A nanobody against a YqzH-like protein

A tyrosine stood in a helix just ahead of a methionine-rich loop, offering a broad aromatic face and a hydroxyl group to any partner. It belonged to the target, a YqzH-like protein from Halalkalibacter, or possibly one domain of it. All structures and binding outcomes described here were inferred by computation, and none was observed in an experiment.

Target sequence: MEQKFLQKQIRAVAKSYTEMEMGLPLSEQEEEHLLARIQKKLADGETGEVREIVHDVIYTFFTGQEED

Starting nanobody (VHH): EVQLQASGGGFVQPGGSLRLSCAASGATSNTAAGGWFRQAPGKEREFVSAISSGVFGRHYYADSVKGRFTISRDNSKNTVYLQMNSLRAEDTATYYCAWLILDSRYSPELYWGQGTQVTVSS

Folding the sequences together gives this model.
């Protein structure tokens, strides 16, 4: 999966967190972390739509529920 | 139901310190951030500070409080704290805690507590 495509999806999905009154802008380091987690899930054969994988990764990131 | 309990306000002299706390109860396992806003009479509510739940645990501060206020979180108590040092008269306001919580997996919402009054005066 192309990195630029996944970066675009990360920013699109995270928009509801980063543009609220208590905005949580993502740092470059945080974007790299999210990208790496999504790439790992895809490499491990996680099924489903890419957007759902991105949503799950971002949800667990912001709620502090990341695994592994 | 999420309920927010803010406390720690009071009357203090300039240069003094106060510690605000905001405890959340209910379905709080899906919180993304906790923080504080304030509103002085006749002014719009303004952002003060926030702390995220993410792996990096970032701290955010408004420029007007940076270096004087410190936000922290106790996850075991679902509580955020605001340590306010070197208080000035312009810090006088009602302080509101807020939590950014995911009601659904993909839809964060901002929940508000009752205000607690901070008055800085000689």
């Amino acid at each position: 999966m192309e990195q630029k495509f996944l970066q675009k999806q990360i920013r699109a999905v995270a928009k509801s967190y980063t543009e609220m009154e208590m905005g949580l802008p993502l740092s470059e380091q945080e974007e790299e972390h999210l990208l790496a987690r999504i790439q790992k899930k895809l490499a491990d054969g996680e099924t489903g739509e890419v957007r759902e994988i991105v949503h799950d990764v971002i949800y667990t990131f912001f709620t502090g529920q990341e695994e592994d | 139901e999420v309920q927010l309990q803010a406390s720690g306000g009071g009357f203090v002299q300039p240069g003094g310190s106060l510690r605000l706390s905001c405890a959340a109860s209910g379905a709080t396992s899906n919180t993304a951030a906790g923080g504080w806003f304030r509103q002085a009479p006749g002014k719009e509510r303004e952002f003060v500070s926030a702390i995220s739940s993410g792996v990096f645990g970032r701290h955010y501060y408004a420029d007007s409080v940076k270096g004087r206020f410190t936000i922290s979180r106790d996850n075991s108590k679902n509580t955020v704290y605001l340590q306010m040092n070197s208080l000035r008269a312009e810090d006088t306001a009602t302080y509101y805690c807020a939590w950014l919580i995911l009601d659904s997996r993909y839809s964060p919402e901002l929940y508000w507590g009752q205000g607690t009054q901070v008055t800085v005066s000689s």

Residues were numbered sequentially along each chain, without an antibody numbering scheme. Every mutation was made in the nanobody, mostly within its binding loops, the CDRs. Each candidate was built on and compared with the baseline, the best design up to that point. The starting baseline could not be placed on the target with confidence.

1. A98V and L100Y, both in CDR3, gave a poorer predicted binder. Each enlarged a side chain, adding branching at 98 and an aromatic ring at 100. With no reliable pose before or after, contacts could not explain the decline, and the pair was dropped.

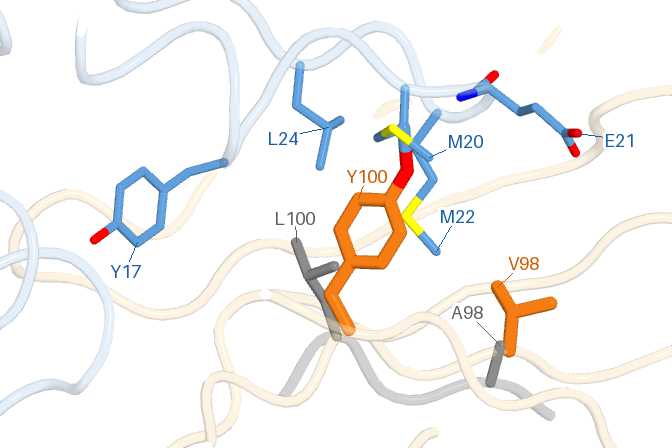
L100Y and A98V near target Y17, M20 and L24, with old side chains gray, new ones orange and target residues blue. Each close-up shows one of several predicted models, with close polar atoms joined by dashes; the text counts only contacts that most of the models share.

2. With T31I and G34K in CDR1, S53M in CDR2 and Y106K in CDR3, predicted binding was essentially unchanged. Two added positive charges might have suited this acidic target, but the nanobody still found no definite position on it. The baseline stayed.

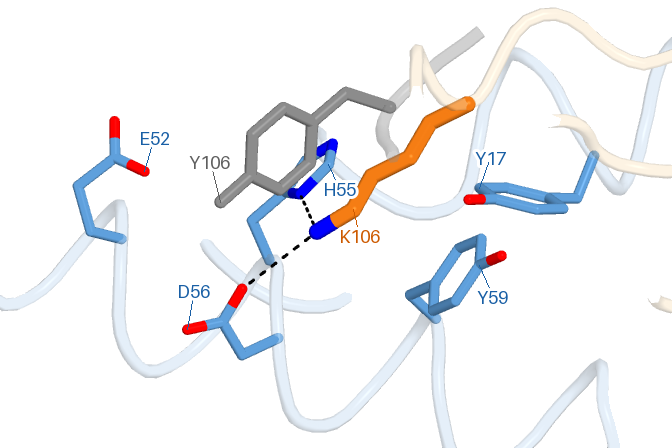
Y106K with target E52, H55, D56 and Y59.

3. Combining N30V in CDR1, G54V and V55P in CDR2, and L100Y produced a poorer predicted binder. Losing a glycine and gaining a proline would be expected to restrict the shapes open to CDR2. The pose remained uncertain, however, so no cause could be assigned.

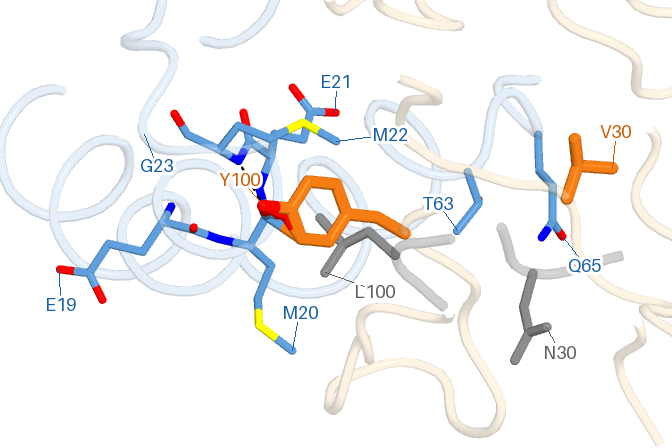
L100Y and N30V with target M20, M22, T63 and Q65.

4. L102F alone, in CDR3, made neither a better nor a poorer predicted binder. Whereas the leucine had no dependable placement, the phenylalanine lay against target Y17, Y59, F62 and T63. A ring was a plausible match for this aromatic cluster, but it brought no clear gain by itself and was not adopted.

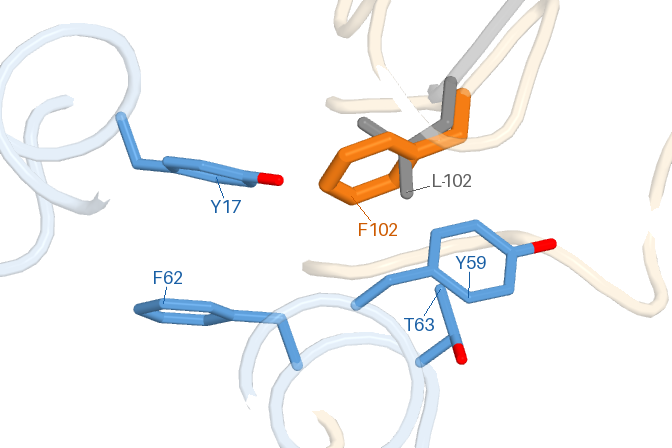
L102F with target Y17, Y59, F62 and T63.

5. N30R, T31S and G35N in and beside CDR1, together with V55L in CDR2, yielded a poorer predicted binder. Three of the four added bulk, and one added charge. No trustworthy interface emerged to show which was responsible, and all were discarded.

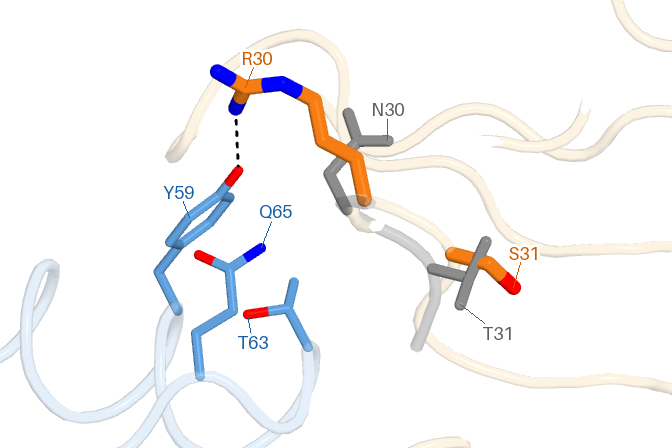
N30R and T31S with target Y59, T63 and Q65.

6. The candidate carrying G35F at the end of CDR1 and L100Y in CDR3 was a poorer predicted binder, again without a settled pose. L100Y had now appeared in three declines, though always with other mutations, so its own effect was unknown.

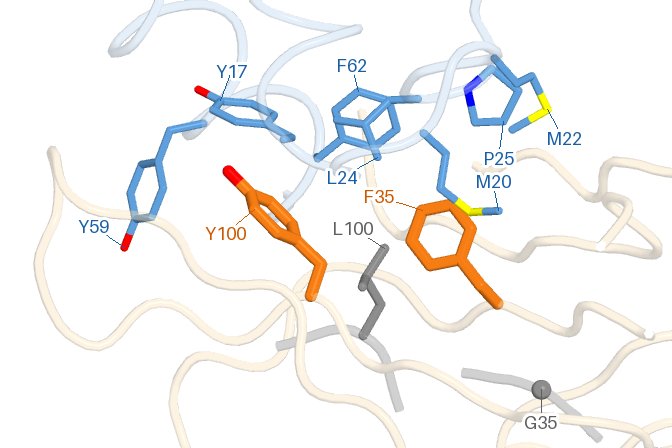
L100Y and G35F with target Y17, M22, L24 and F62.

7. Two leucines in CDR1, S29L and G35L, also made a poorer predicted binder, and its contacts were unresolved. Asparagine, phenylalanine and leucine at 35 had each accompanied a decline. That position may have had little room for a side chain, although it was never mutated alone.

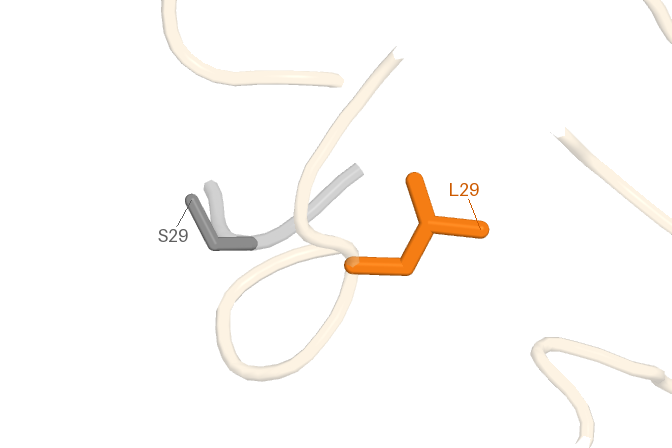
S29L, with the old binder laid onto the new pose and no target residue close enough to draw.

8. F56N, a single mutation in CDR2, resulted in a poorer predicted binder. It traded a large nonpolar ring for a small polar amide. Neither version had a secure pose, but the isolated loss suggested that the ring supplied useful packing surface. F56 was retained.

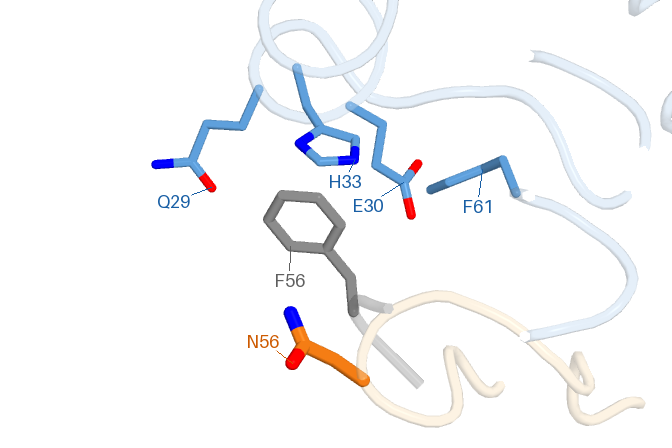
F56N with target Q29, E30, H33 and F61.

9. A33F in CDR1, with S53L, V55R and G57V in CDR2, gave a poorer predicted binder. All four enlarged the side chain and could have crowded the loops. Without a credible pose this remained conjecture, and the set was rejected.

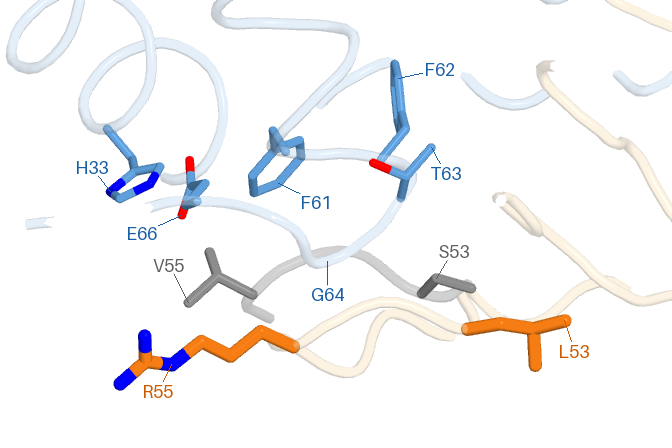
V55R and S53L with target H33, F61, F62 and E66.

10. S29G and N30D in CDR1, R58F in CDR2 and R105Y in CDR3 added up to a poorer predicted binder. Removing two arginines and adding an aspartate made the nanobody more negative, perhaps a drawback against an acidic target. No firm contacts supported that reading, and the starting sequence remained the baseline.

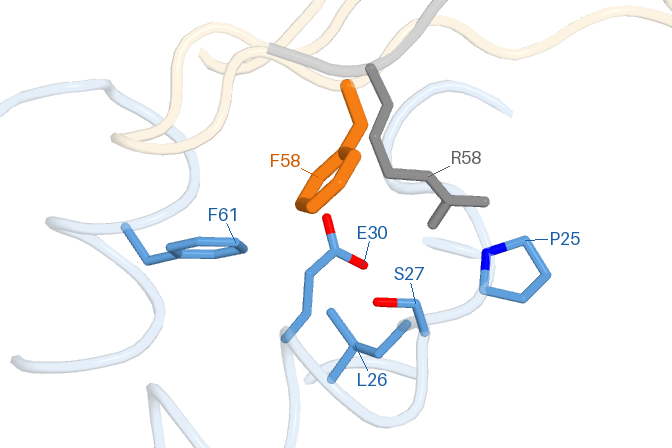
R58F with target P25, S27, E30 and F61.

11. S52G and R58T in CDR2, with L102F and R105P in CDR3, produced a better predicted binder. The previously unplaced nanobody now had a defined interface. Its F102 rested on target Y17, H55 and Y59, while P105 packed against Y59 and formed a backbone hydrogen bond to H55. T58 lay against target S27 and hydrogen-bonded to E30, and G52 only grazed target F62. Since L102F alone had changed little, the gain probably needed one or more of its companions. All four entered the baseline.

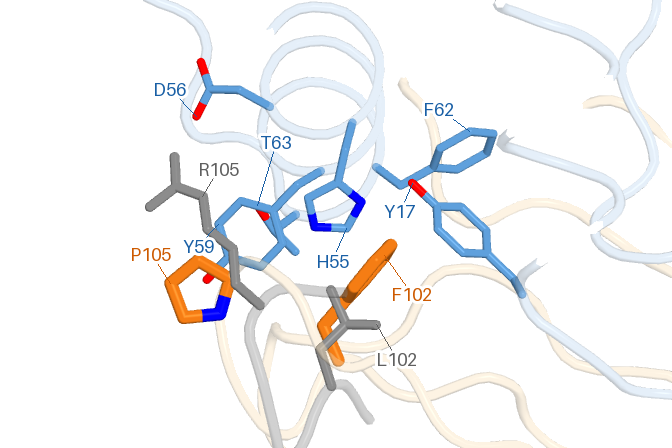
L102F and R105P with target Y17, H55, Y59 and F62.

12. D103S in CDR3 left a poorer predicted binder. Neither residue touched the target consistently, yet the backbone hydrogen bond from nanobody P105 to target H55 disappeared. The aspartate may have helped hold CDR3 in shape, acting on the interface indirectly. It was kept.

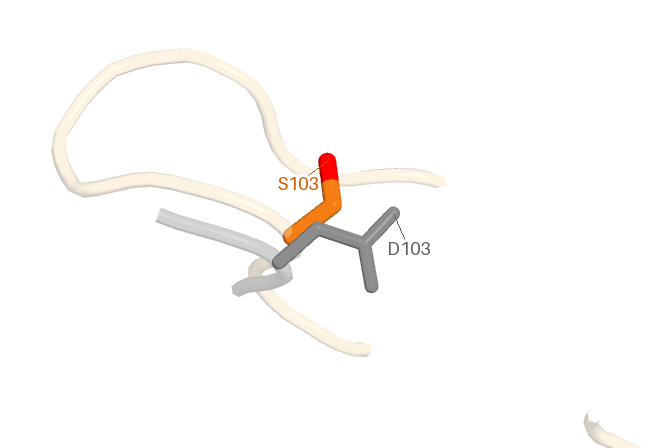
D103S, with no target residue close enough to draw.

13. P108A and L110T, both in CDR3, made a far better predicted binder. Alanine packed on target Y17 as proline had, while threonine replaced the leucine's nonpolar contact with target T18 by a hydrogen bond. Elsewhere, nanobody F102 reached target F62, P105 gained a backbone hydrogen bond to Y17, and Y106 met E52, although nanobody A32 lost contact with F62. Removing the proline's backbone constraint may have let the loop settle more closely, but this candidate could not separate the two mutations. Both were carried forward.

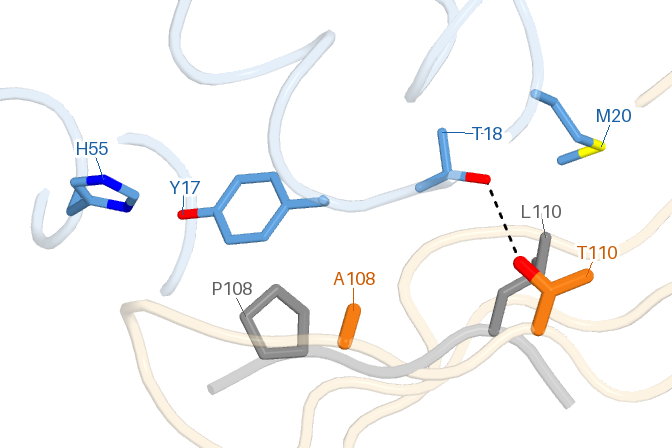
L110T and P108A with target Y17, T18, M20 and H55.

14. S53Y in CDR2 and F102W in CDR3 gave a far poorer predicted binder. Position 53 brushed target F62 both before and after. Tryptophan kept the contacts with target Y17, Y59 and F62 and added L24 and I58, but lost T63. Nanobody N30 also left T63, and framework Y60 lost its hydrogen bond to the backbone of target P25. Despite new packing elsewhere, the larger rings seemed to have disturbed the fit, and neither was kept.

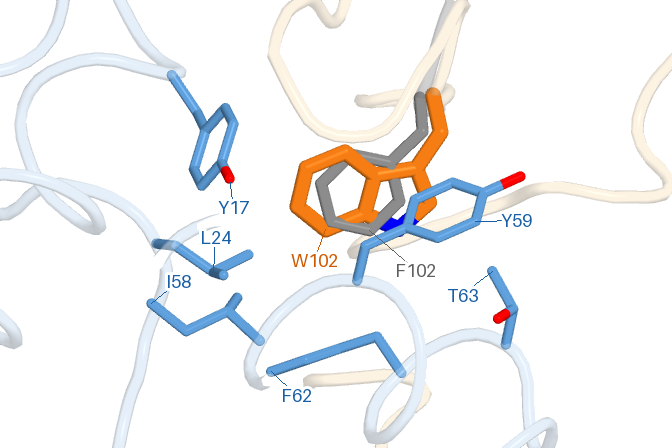
F102W with target Y17, L24, I58, Y59 and F62.

15. A far poorer predicted binder came from V55T in CDR2 with L100I, P105N and Y106R in CDR3. Arginine formed a salt bridge with target E52, and isoleucine touched T18 as well as L24. However, N105 lacked the backbone hydrogen bonds to target Y17 and H55. The more polar T55 scarcely reached target F61, which nanobody F56 also left, and nanobody Y60 moved its backbone hydrogen bond from target P25 to L26. The new charge pair apparently could not offset these changes, so the baseline held.

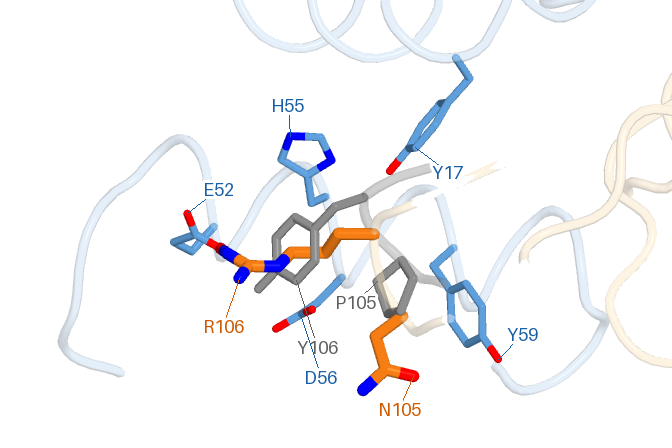
Y106R and P105N with target Y17, E52, H55 and Y59.

16. G52S, T58R, F102L and P105R, which reversed the mutations of candidate 11, yielded a far poorer predicted binder. The pose shifted. R58 formed a salt bridge with target E30 and a hydrogen bond to the backbone of P25, while position 52 made no steady contact either way. R105 preserved the backbone hydrogen bonds to target Y17 and H55, so these did not require proline. L102, however, no longer reached target F62. Weaker packing in the aromatic cluster may have contributed, but the result supported the four baseline residues only as a group.

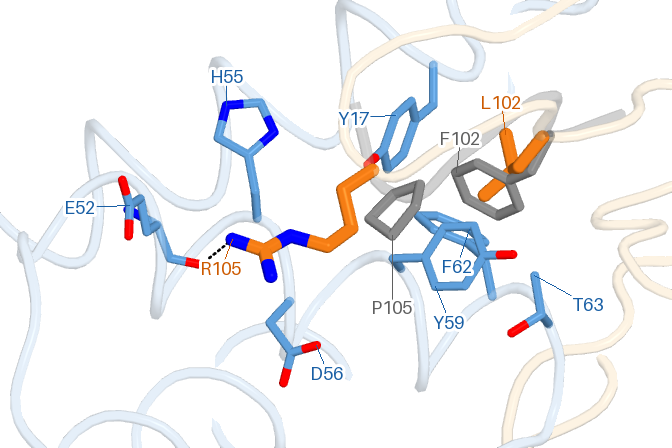
P105R and F102L with target Y17, H55, D56, Y59 and F62.

17. Restoring the CDR3 proline with A108P alone made a far poorer predicted binder. Alanine had packed on target Y17, whereas the proline version could no longer be placed reliably. This isolated the value of A108 in the baseline, and suggested that T110 alone did not account for the gain in candidate 13. Proline had also touched Y17 in an earlier design, so backbone geometry was a likelier cause than a simple lack of room.

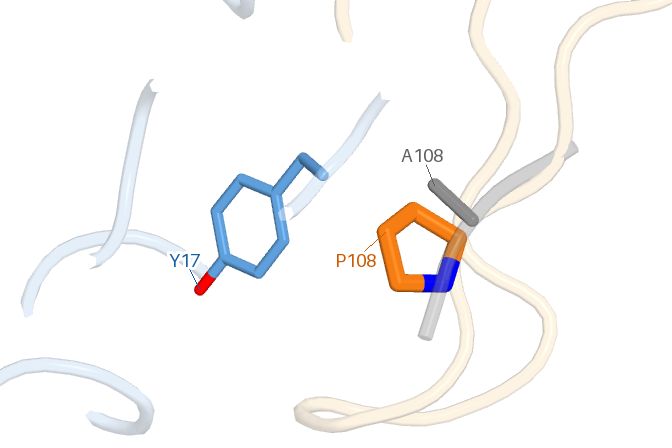
A108P with target Y17.

18. G34S in CDR1 gave a better predicted binder. Neither glycine nor serine made a lasting contact with the target. Nanobody L100 gained packing on target T18, while V55 lost it on F61, an exchange that did not clearly explain the gain. Serine may have steadied the base of the loop. The mutation joined the baseline.

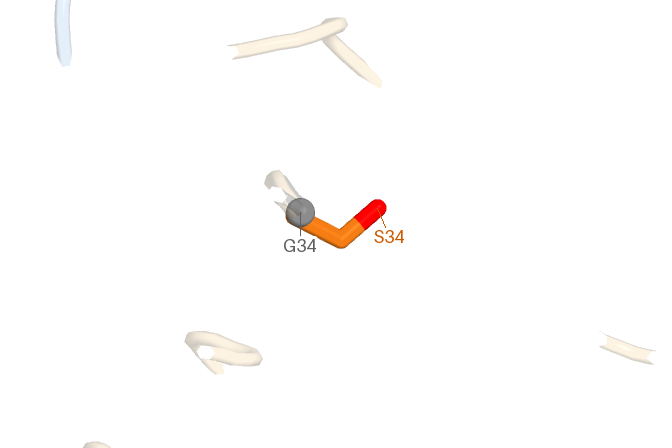
G34S, with no target residue close enough to draw.

Candidate 18 was the best design overall, a far better predicted binder than the start, with a confidently modelled interface. It carried G34S, S52G, R58T, L102F, R105P, P108A and L110T.

Final nanobody: EVQLQASGGGFVQPGGSLRLSCAASGATSNTAASGWFRQAPGKEREFVSAIGSGVFGTHYYADSVKGRFTISRDNSKNTVYLQMNSLRAEDTATYYCAWLIFDSPYSAETYWGQGTQVTVSS

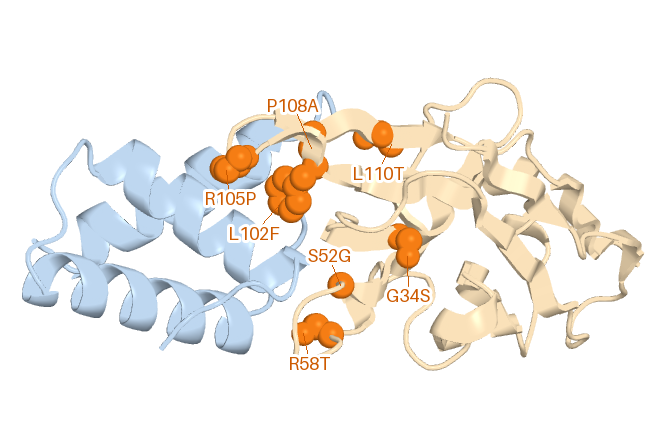
The whole final complex, with the target pale blue, the binder pale orange and side chains that differ from the start as orange spheres.

The predictions favored a CDR3 fitted to the target's aromatic cluster. Phenylalanine at nanobody position 102 covered target Y17, Y59, F62 and T63, and alanine at 108 lay against Y17. P105 packed on target Y59 and made backbone hydrogen bonds to Y17 and H55, while aromatic Y106 rested on E52 and H55.

A second patch favored a ring at nanobody position 56, against target Q29, E30, H33 and F61, and hydroxyl-bearing T58 and Y60, both hydrogen-bonded to target E30. Y60 also bonded to the backbone of target P25. The target's loop was met by nonpolar side chains, with framework F37 and W112 on M20, F47 on M22, and CDR3 L100 on T18 and L24. Away from direct contact, aspartate at 103 and serine at 34 were preferred.

The clearest things to avoid, according to the predictions, were proline at 108, asparagine at 56 and serine at 103. Tryptophan at 102, larger residues at 35 and tyrosine at 100 were suspect only as parts of groups. Arginine salt bridges to target E30 or E52 did not rescue the candidates that formed them, and the models instead favored well-fitted rings, neutral hydrogen bonds and a CDR3 shaped to deliver them.